The target is a flavin reductase from Micromonospora.

Target sequence: MTDIPTIHAPCRPDWSCAACKQEWPCVVRKQQLKYLYQGNPVELGNQLRALMEQAGADLPALTEEQLADRFIGWSERPIATPDHS

Starting antibody Fv, numbered sequentially along each chain: VH: QVQLVQSGAEVKKPGSSVKVSCKASGGTFRKYIISWVRQAPGQGLEWMGGIILLNGRTNYAQKFQGRVTITADESTSTAYMELSSLRSEDTAVYYCARLRYSLEGFYGFDVWGQGTMVTVSS VL: QSVLTQPPSVSGAPGQRVTISCTGGNSNIGSSLGVHWYQQLPGAAPKLLIYGNSNRPSGVPDRFSGSQSGTSASLAITGLQADDEADYYCQSSDEFLPAIFFGGGTQLTVL

Backbone model:
């Protein structure tokens, strides 16, 4: 087996985070993407839709609504910090 | 495919400023993260700061805060670094470099300019 | 003093294996944002050698490999060649981009 990277990237086909093992996008990755795309939420959402489409093929148990909420819905909402909220 | 080409060498006097350009070709400049990294003779690499082209945000290493300004011009695909109040210790090669990323992660500085020698002497 | 610590020099004979360490802390290497490695040949700009702890860009031979554990990273070079003689830098970021840290560099000599 090749080593799995220990960065906050998705592992296919289950789409878990390689570093924190939570569902991807994880809290860390969401914070980074909101920082990078600050002021550009529509562009972030458009790019996330392409990943959501790939994830839909890998995760047939999720409905379209569940996929959209997981991959895109957070991009228009504040991200809760795990330390105090 | 992506290239970064920097302006030519400069000789400056103490107390003056220098502005180095970094012109990108290939790829989509608006999506770049460009950093400036310097290297004094015989020394290691030192990150000075960077700009996220997508949102215009800049960040500077604490050592250079107040002396460095990083800007970009999307119409010419060119990033700039201006360092003010120059001293002899600022004699170095100055590199621009692109930090490659995707929605899935960061991939390091995969493209570097050729470097610009800045010499500060009286 | 660099946030990331590398040995100032390492050496090896042709055909041998060397490793170069890079030690940081929980907020950089330990935050799983990826450690990148650069080779700088004399008189040249740095070149990306390893990204995201262990991935090789196209054109980098597989005798270069990287790993990360806890707050440390390592670059391994096997089958040493004379043209591997260069300076090697590790690089990371903190959890809240874009603070960028380079190691102090390691001079590799092939004897």
């Amino acid at each position: 087996m090749t080593d799995i990277p220990t960065i906050h990237a998705p592992c296919r086909p289950d789409w878990s985070c390689a570093a924190c093992k939570q569902e991807w996008p994880c809290v860390v990755r969401k914070q980074q993407l909101k920082y990078l795309y600050q002021g550009n939420p529509v562009e972030l959402g458009n790019q996330l839709r392409a990943l959501m489409e790939q994830a839909g093929a890998d995760l047939p148990a999720l409905t379209e609504e569940q996929l959209a909420d997981r991959f895109i819905g957070w991009s228009e909402r504040p991200i809760a910090t795990p330390d105090h909220s | 495919q992506v290239q970064l080409v920097q302006s030519g060498a400069e000789v400056k006097k103490p107390g003056s400023s220098v502005k180095v350009s970094c012109k990108a070709s290939g790829g989509t400049f608006r999506k770049y993260i460009i950093s400036w990294v310097r290297q004094a003779p015989g020394q290691g690499l030192e990150w000075m700061g960077g700009i996220i082209l997508l949102n215009g945000r800049t960040n500077y290493a604490q050592k250079f805060q107040g002396r460095v300004t990083i800007t970009a011009d999307e119409s010419t695909s060119t990033a700039y670094m201006e360092l003010s109040s120059l001293r002899s210790e600022d004699t170095a090669v100055y590199y621009c470099a692109r930090l490659r990323y995707s929605l899935e992660g960061f991939y390091g500085f995969d493209v570097w300019g050729q470097g610009t020698m800045v010499t500060v002497s009286s | 003093q660099s946030v990331l610590t590398q040995p100032p020099s390492v050496s090896g004979a042709p055909g041998q294996r060397v490793t170069i360490s890079c030690t940081g802390g929980n907020s950089n290497i330990g935050s799983s944002l990826g450690v990148h490695w650069y080779q700088q040949l004399p008189g040249a700009a740095p070149k990306l050698l390893i990204y995201g702890n262990s991935n090789r860009p196209s054109g980098v031979p597989d005798r270069f490999s990287g790993s990360q554990s806890g707050t440390s990273a390592s670059l391994a070079i096997t089958g040493l060649q004379a043209d591997d003689e260069a300076d090697y830098y590790c690089q990371s970021s903190d959890e809240f981009l874009p603070a960028i840290f380079f190691g102090g560099g390691t001079q590799l000599t092939v004897l």

All structures and binding outcomes here come from computation, not from experimental measurement.

## Round 1: heavy L54E

Heavy Leu54, in CDR-H2, rests against target Tyr37 and hydrogen-bonds through its backbone to Asn40. What does glutamate do here?

Predicted binding is weaker, so the parent, the best design so far, stays. Glu54 still meets Tyr37, but target Asn40 loses its hydrogen bonds to this position and to heavy Arg30. A negative charge may be unwelcome near target Glu43.

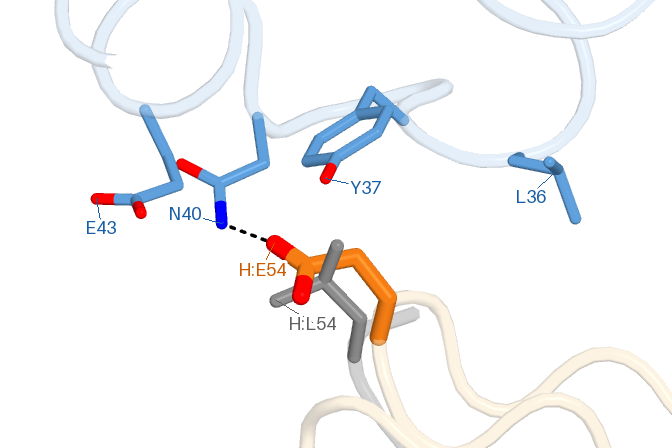
Heavy L54E near target Leu36, Tyr37, Asn40 and Glu43, with the old side chain gray, the new one orange and target residues blue. In every panel, a dashed line is a polar contact in that particular model; the text goes by what most predictions agree on, which may be fewer bonds.

## Round 2: heavy N55V

Heavy Asn55, also in CDR-H2, hydrogen-bonds to the backbone of target Tyr35 and Leu36. How does valine compare?

The modelled interaction gets much weaker, and the mutation is dropped. No reliable pose emerges, but valine's side chain cannot form hydrogen bonds, a likely cause.

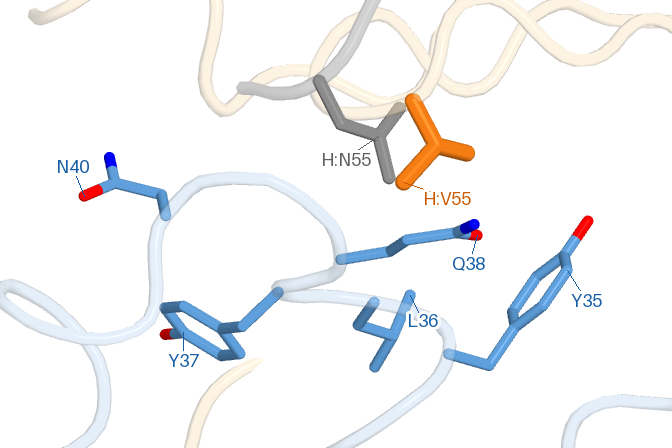
Heavy N55V beside target residues Tyr35 to Gln38 and Asn40.

## Round 3: heavy N55L

Leucine is closer to asparagine in shape. What happens when it replaces heavy Asn55 against the backbone of target Tyr35 and Leu36?

This design is far inferior by the score and is discarded. The pose is again uncertain, suggesting that the polar amide matters more than the shape.

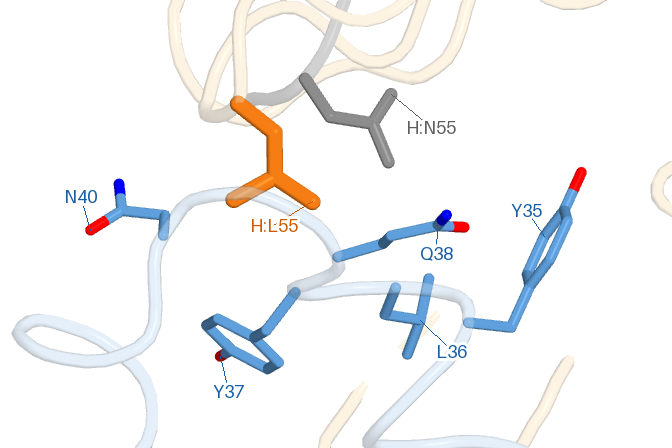
Heavy N55L with target Tyr35, Leu36, Tyr37, Gln38 and Asn40.

## Round 4: light G30Q

Light Gly30, in CDR-L1, has no consistent contact with the target. What comes of giving it a glutamine side chain?

Predicted binding is stronger, and this design becomes the parent. Gln30 lies against target Asp3, although heavy Asn59 loses its hydrogen bond to target Tyr35. The long, polar side chain may help by reaching the target's N-terminal stretch.

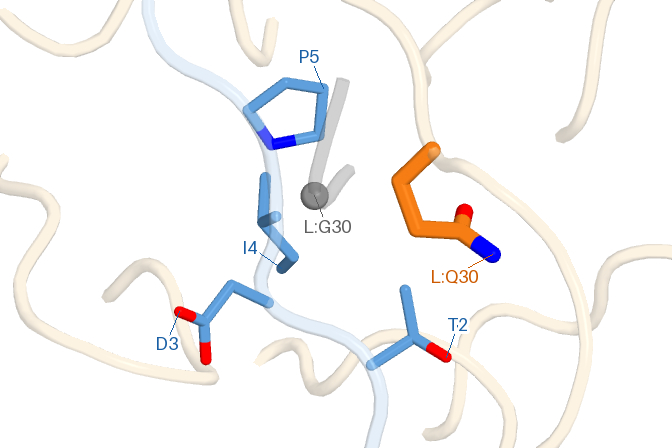
Light G30Q near target Thr2, Asp3, Ile4 and Pro5.

## Round 5: light S31A

In the parent, light Ser31 only grazes target Pro5 and Thr6. What is the effect of removing its hydroxyl?

The modelled interaction weakens, so serine stays. Ala31 brushes Thr6, and heavy Arg57 gains contact with target Gln38. These shifts hardly explain the result, though this position may prefer a polar residue.

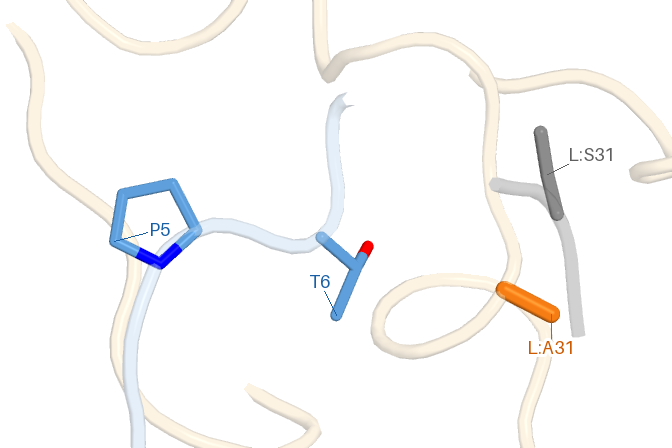
Light S31A beside target Pro5 and Thr6.

## Round 6: heavy E104R

Heavy Glu104, in CDR-H3, sits against target Pro10 and Leu51 and forms a salt bridge with Arg12. How does reversing its charge turn out?

The mutant is inferior by the score and is set aside. Arg104 keeps Pro10 and hydrogen-bonds to target Gln54, while heavy Asn59 regains its bond to Tyr35. However, the salt bridge and Leu51 contact disappear, and placing a positive charge near Arg12 probably adds to the cost.

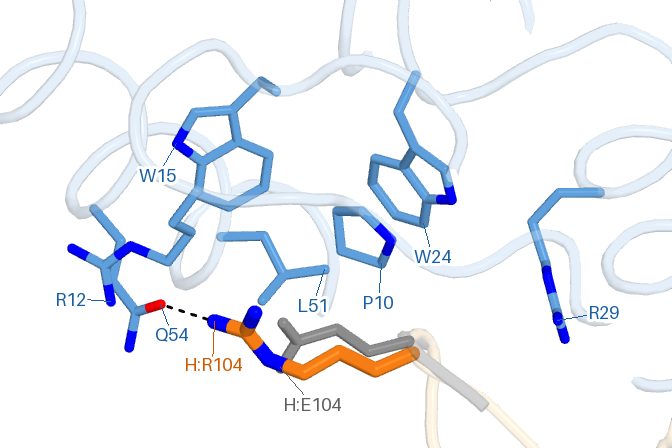
Heavy E104R among target residues including Pro10, Arg12, Leu51 and Gln54.

## Round 7: light L33D

Light Leu33, in CDR-L1, makes only glancing contact with target Ile7 and Gln32. How does aspartate fare?

The modelled interaction gets stronger, making this the new parent. Asp33 just brushes Ile7, and heavy Ser102 and Leu103 lose their backbone hydrogen bonds to target Arg29. Those contacts do not explain the gain, but an acid near Arg29 plausibly suits the site better than a little-used hydrophobic group.

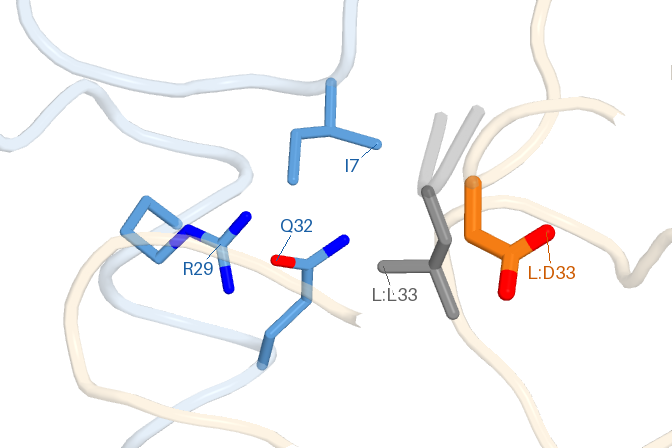
Light L33D with target Ile7, Arg29 and Gln32.

## Round 8: heavy S102A

Heavy Ser102, in CDR-H3, now only skims target Leu33. What follows from changing it to alanine?

Predicted binding weakens, and the parent stands. The backbones of heavy Ala102 and Leu103 bond to target Arg29 again, but heavy Glu104 loses both Arg12 and Leu51 on the target. The loop may have shifted, making an unfavorable trade.

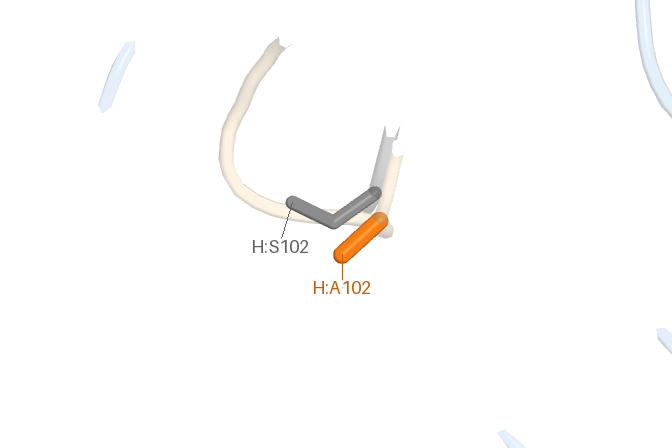
Heavy S102A, with no target residue near enough to be drawn.

## Round 9: heavy L54F

Heavy Leu54 currently contacts target Tyr37 and Asn40, with a backbone hydrogen bond to the latter. What does an aromatic ring change?

By the score, the result is inferior, so leucine remains. Phe54 touches Tyr37, Asn40 and Glu43 but lacks the backbone bond. Also lost are links from heavy Arg30 to target Asn40, heavy Lys31 to Glu43, and light Glu95 to His8. The bulkier ring may disturb these polar pairings.

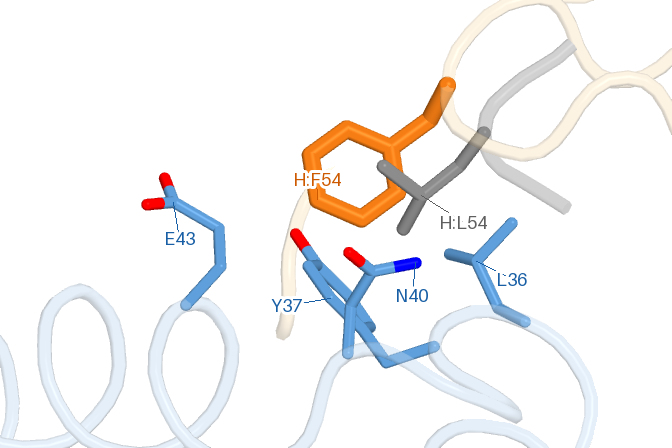
Heavy L54F near target Leu36, Tyr37, Asn40 and Glu43.

## Round 10: light G34I

Light Gly34, in CDR-L1, is in faint contact with target Ile7. What happens with isoleucine in its place?

Predicted binding is much weaker, and the mutation is rejected. Ile34 presses against target Thr6 and Ile7, and the heavy-chain backbone bonds to Arg29 return. Yet heavy Lys31 loses its salt bridge to target Glu43, and heavy Glu104 leaves Leu51. A branched side chain may crowd the site or strain a loop that needs glycine.

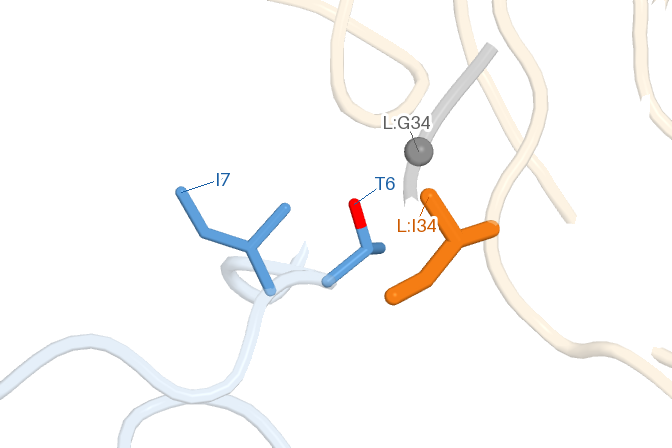
Light G34I beside target Thr6 and Ile7.

## Round 11: heavy N55W

Heavy Asn55 still hydrogen-bonds to the backbone of target Tyr35 and Leu36. How does tryptophan perform there?

The design is far inferior by the score and goes no further. Trp55 covers target Leu36, Tyr37 and Asn40, and some contacts appear elsewhere, but the backbone bonds vanish. Heavy Arg30 and Leu54 also lose Asn40, and heavy Lys31 loses Glu43. As with valine and leucine, a hydrophobic group seems unable to replace an amide that satisfies the end of a target helix.

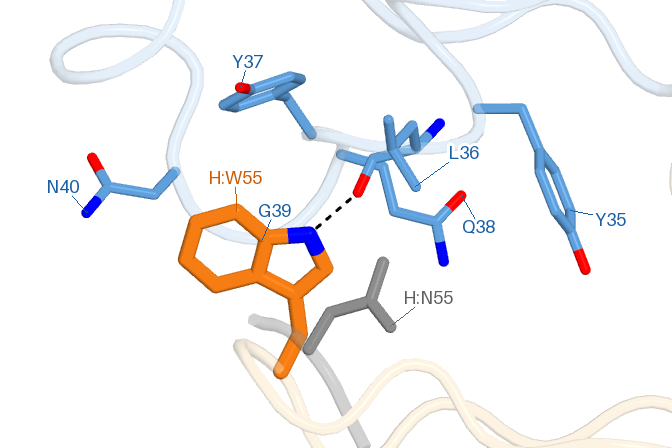
Heavy N55W alongside target residues Tyr35 to Asn40.

## Round 12: heavy L103F

Heavy Leu103, in CDR-H3, nestles among target Leu33, Tyr37, Gln47, Leu48 and Leu51. What does phenylalanine do in this pocket?

The modelled interaction becomes much weaker, so leucine is kept. Phe103 retains those neighbors and adds target Leu44, with polar gains for heavy Arg30 and light Asn53. But heavy Glu104 loses target Arg12 and Leu51, suggesting that the ring is too large to fit without moving the loop.

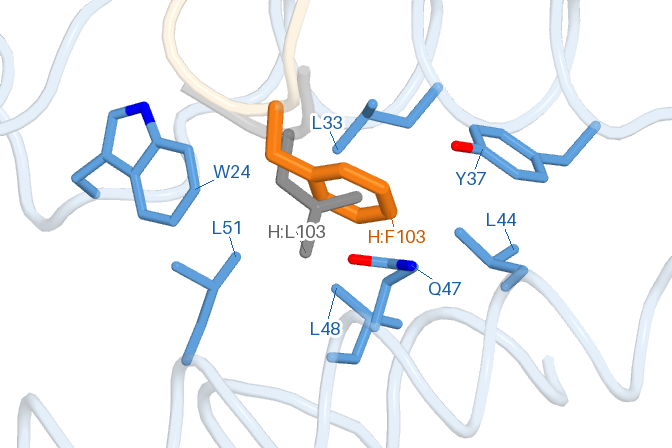
Heavy L103F among target residues including Leu33, Tyr37, Leu44, Gln47, Leu48 and Leu51.

## Round 13: light G34A

Light Gly34 scarcely reaches target Ile7. What difference does a single methyl group make?

Predicted binding is weaker, though less so than with isoleucine, and glycine stays. Ala34 rests on Ile7 and the heavy-chain backbone bonds to target Arg29 return, but heavy Lys31 again loses Glu43. The penalty grows with size, consistent with tight space or a backbone shape that favors glycine.

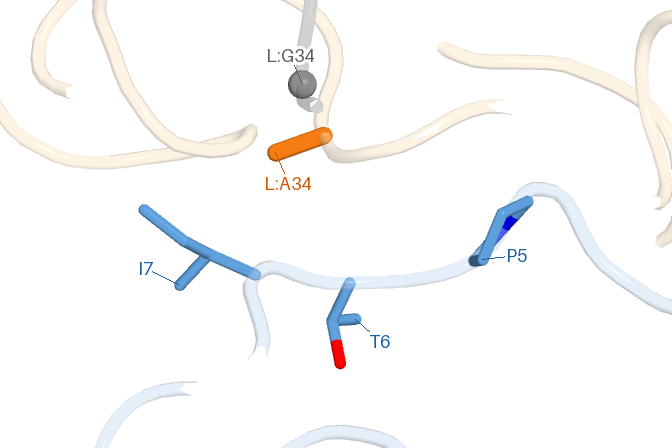
Light G34A near target Pro5, Thr6 and Ile7.

## Round 14: heavy Y101W

Heavy Tyr101, in CDR-H3, lies against target Leu36 and Tyr37. How does tryptophan compare?

It is superior by the score, and this design becomes the parent. Trp101 keeps both partners, and its broader ring probably covers them better. Heavy Phe106 gains contact with target Arg29, and heavy Arg30 takes over the Glu43 salt bridge from heavy Lys31. Target Asn40 loses its contacts with heavy Arg30 and Leu54.

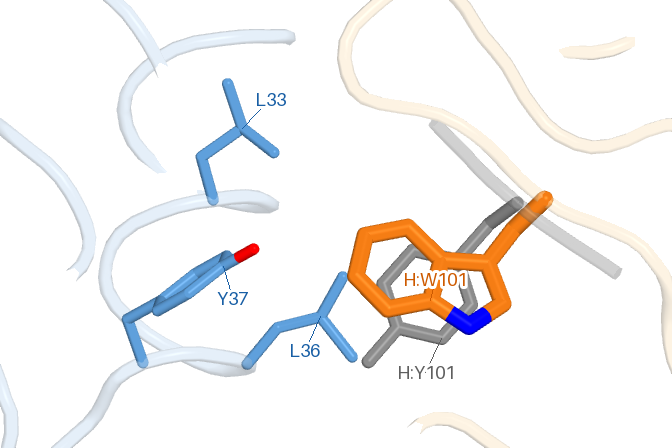
Heavy Y101W with target Leu33, Leu36 and Tyr37.

## Round 15: heavy L54P

Heavy Leu54 now leans on target Leu36 and Tyr37. What is the effect of proline?

The modelled interaction weakens, leaving the parent unchanged. Pro54 loses Tyr37 and only grazes Leu36. Together with glutamate and phenylalanine, this suggests the site prefers leucine's reach, moderate bulk and lack of charge.

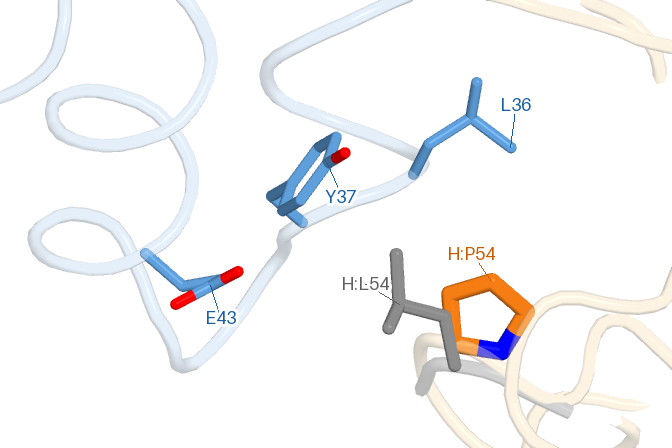
Heavy L54P near target Leu36, Tyr37 and Glu43.

## Round 16: light S31K

Light Ser31 lightly brushes target Thr6. What does lysine bring?

Predicted binding is about the same, and the parent is retained. Lys31 finds no lasting partner, and heavy Phe106 loses contact with target Arg29. Given the alanine result, this position may simply suit a polar residue facing solvent.

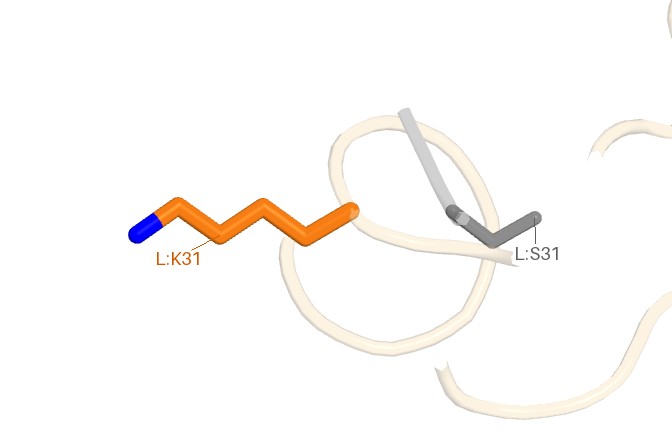
Light S31K, with no target residue close enough to be shown.

## The final design

The best design carries light G30Q, light L33D and heavy Y101W. Its predicted binding is much stronger than the starting antibody's, and its interface is modelled with confidence.

Final sequence: VH: QVQLVQSGAEVKKPGSSVKVSCKASGGTFRKYIISWVRQAPGQGLEWMGGIILLNGRTNYAQKFQGRVTITADESTSTAYMELSSLRSEDTAVYYCARLRWSLEGFYGFDVWGQGTMVTVSS VL: QSVLTQPPSVSGAPGQRVTISCTGGNSNIQSSDGVHWYQQLPGAAPKLLIYGNSNRPSGVPDRFSGSQSGTSASLAITGLQADDEADYYCQSSDEFLPAIFFGGGTQLTVL

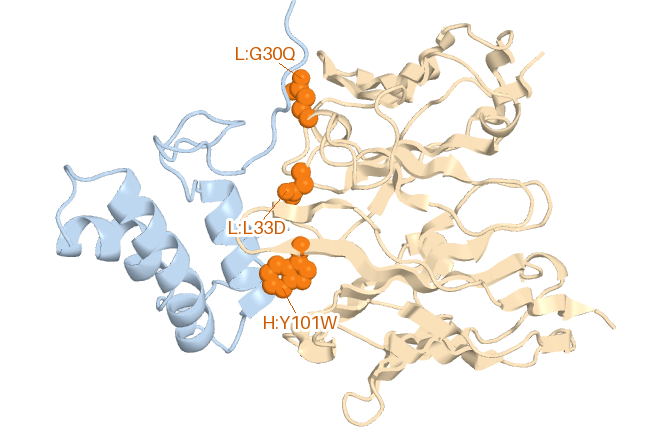
The final complex, with the target pale blue, the binder pale orange and the side chains that differ from the start as orange spheres.

## What this target wants

The predictions favor hydrophobic coverage of target Tyr35, Leu36 and Tyr37, supplied by heavy Ile52, Leu54 and a large aromatic at heavy 101. They also favor leucine at heavy 103, in the pocket between the target's helices, and asparagine at heavy 55 to bond with the target backbone.

Around this core, the models favor complementary charges. In the final complex, heavy Glu104 pairs with target Arg12, light Asp33 with Arg29, and heavy Arg30 with Glu43. CDR-L1 does best with glycine at 34, a polar residue at 31 and glutamine at 30, although the Gln30 contact with target Asp3 is not evident in the final model.

The predictions argue against hydrophobic replacements at heavy 55, a ring at heavy 103, a positive charge at heavy 104, added bulk at light 34, and glutamate, phenylalanine or proline at heavy 54. Extra contacts alone are a poor guide, since several mutations add them while predicted binding falls.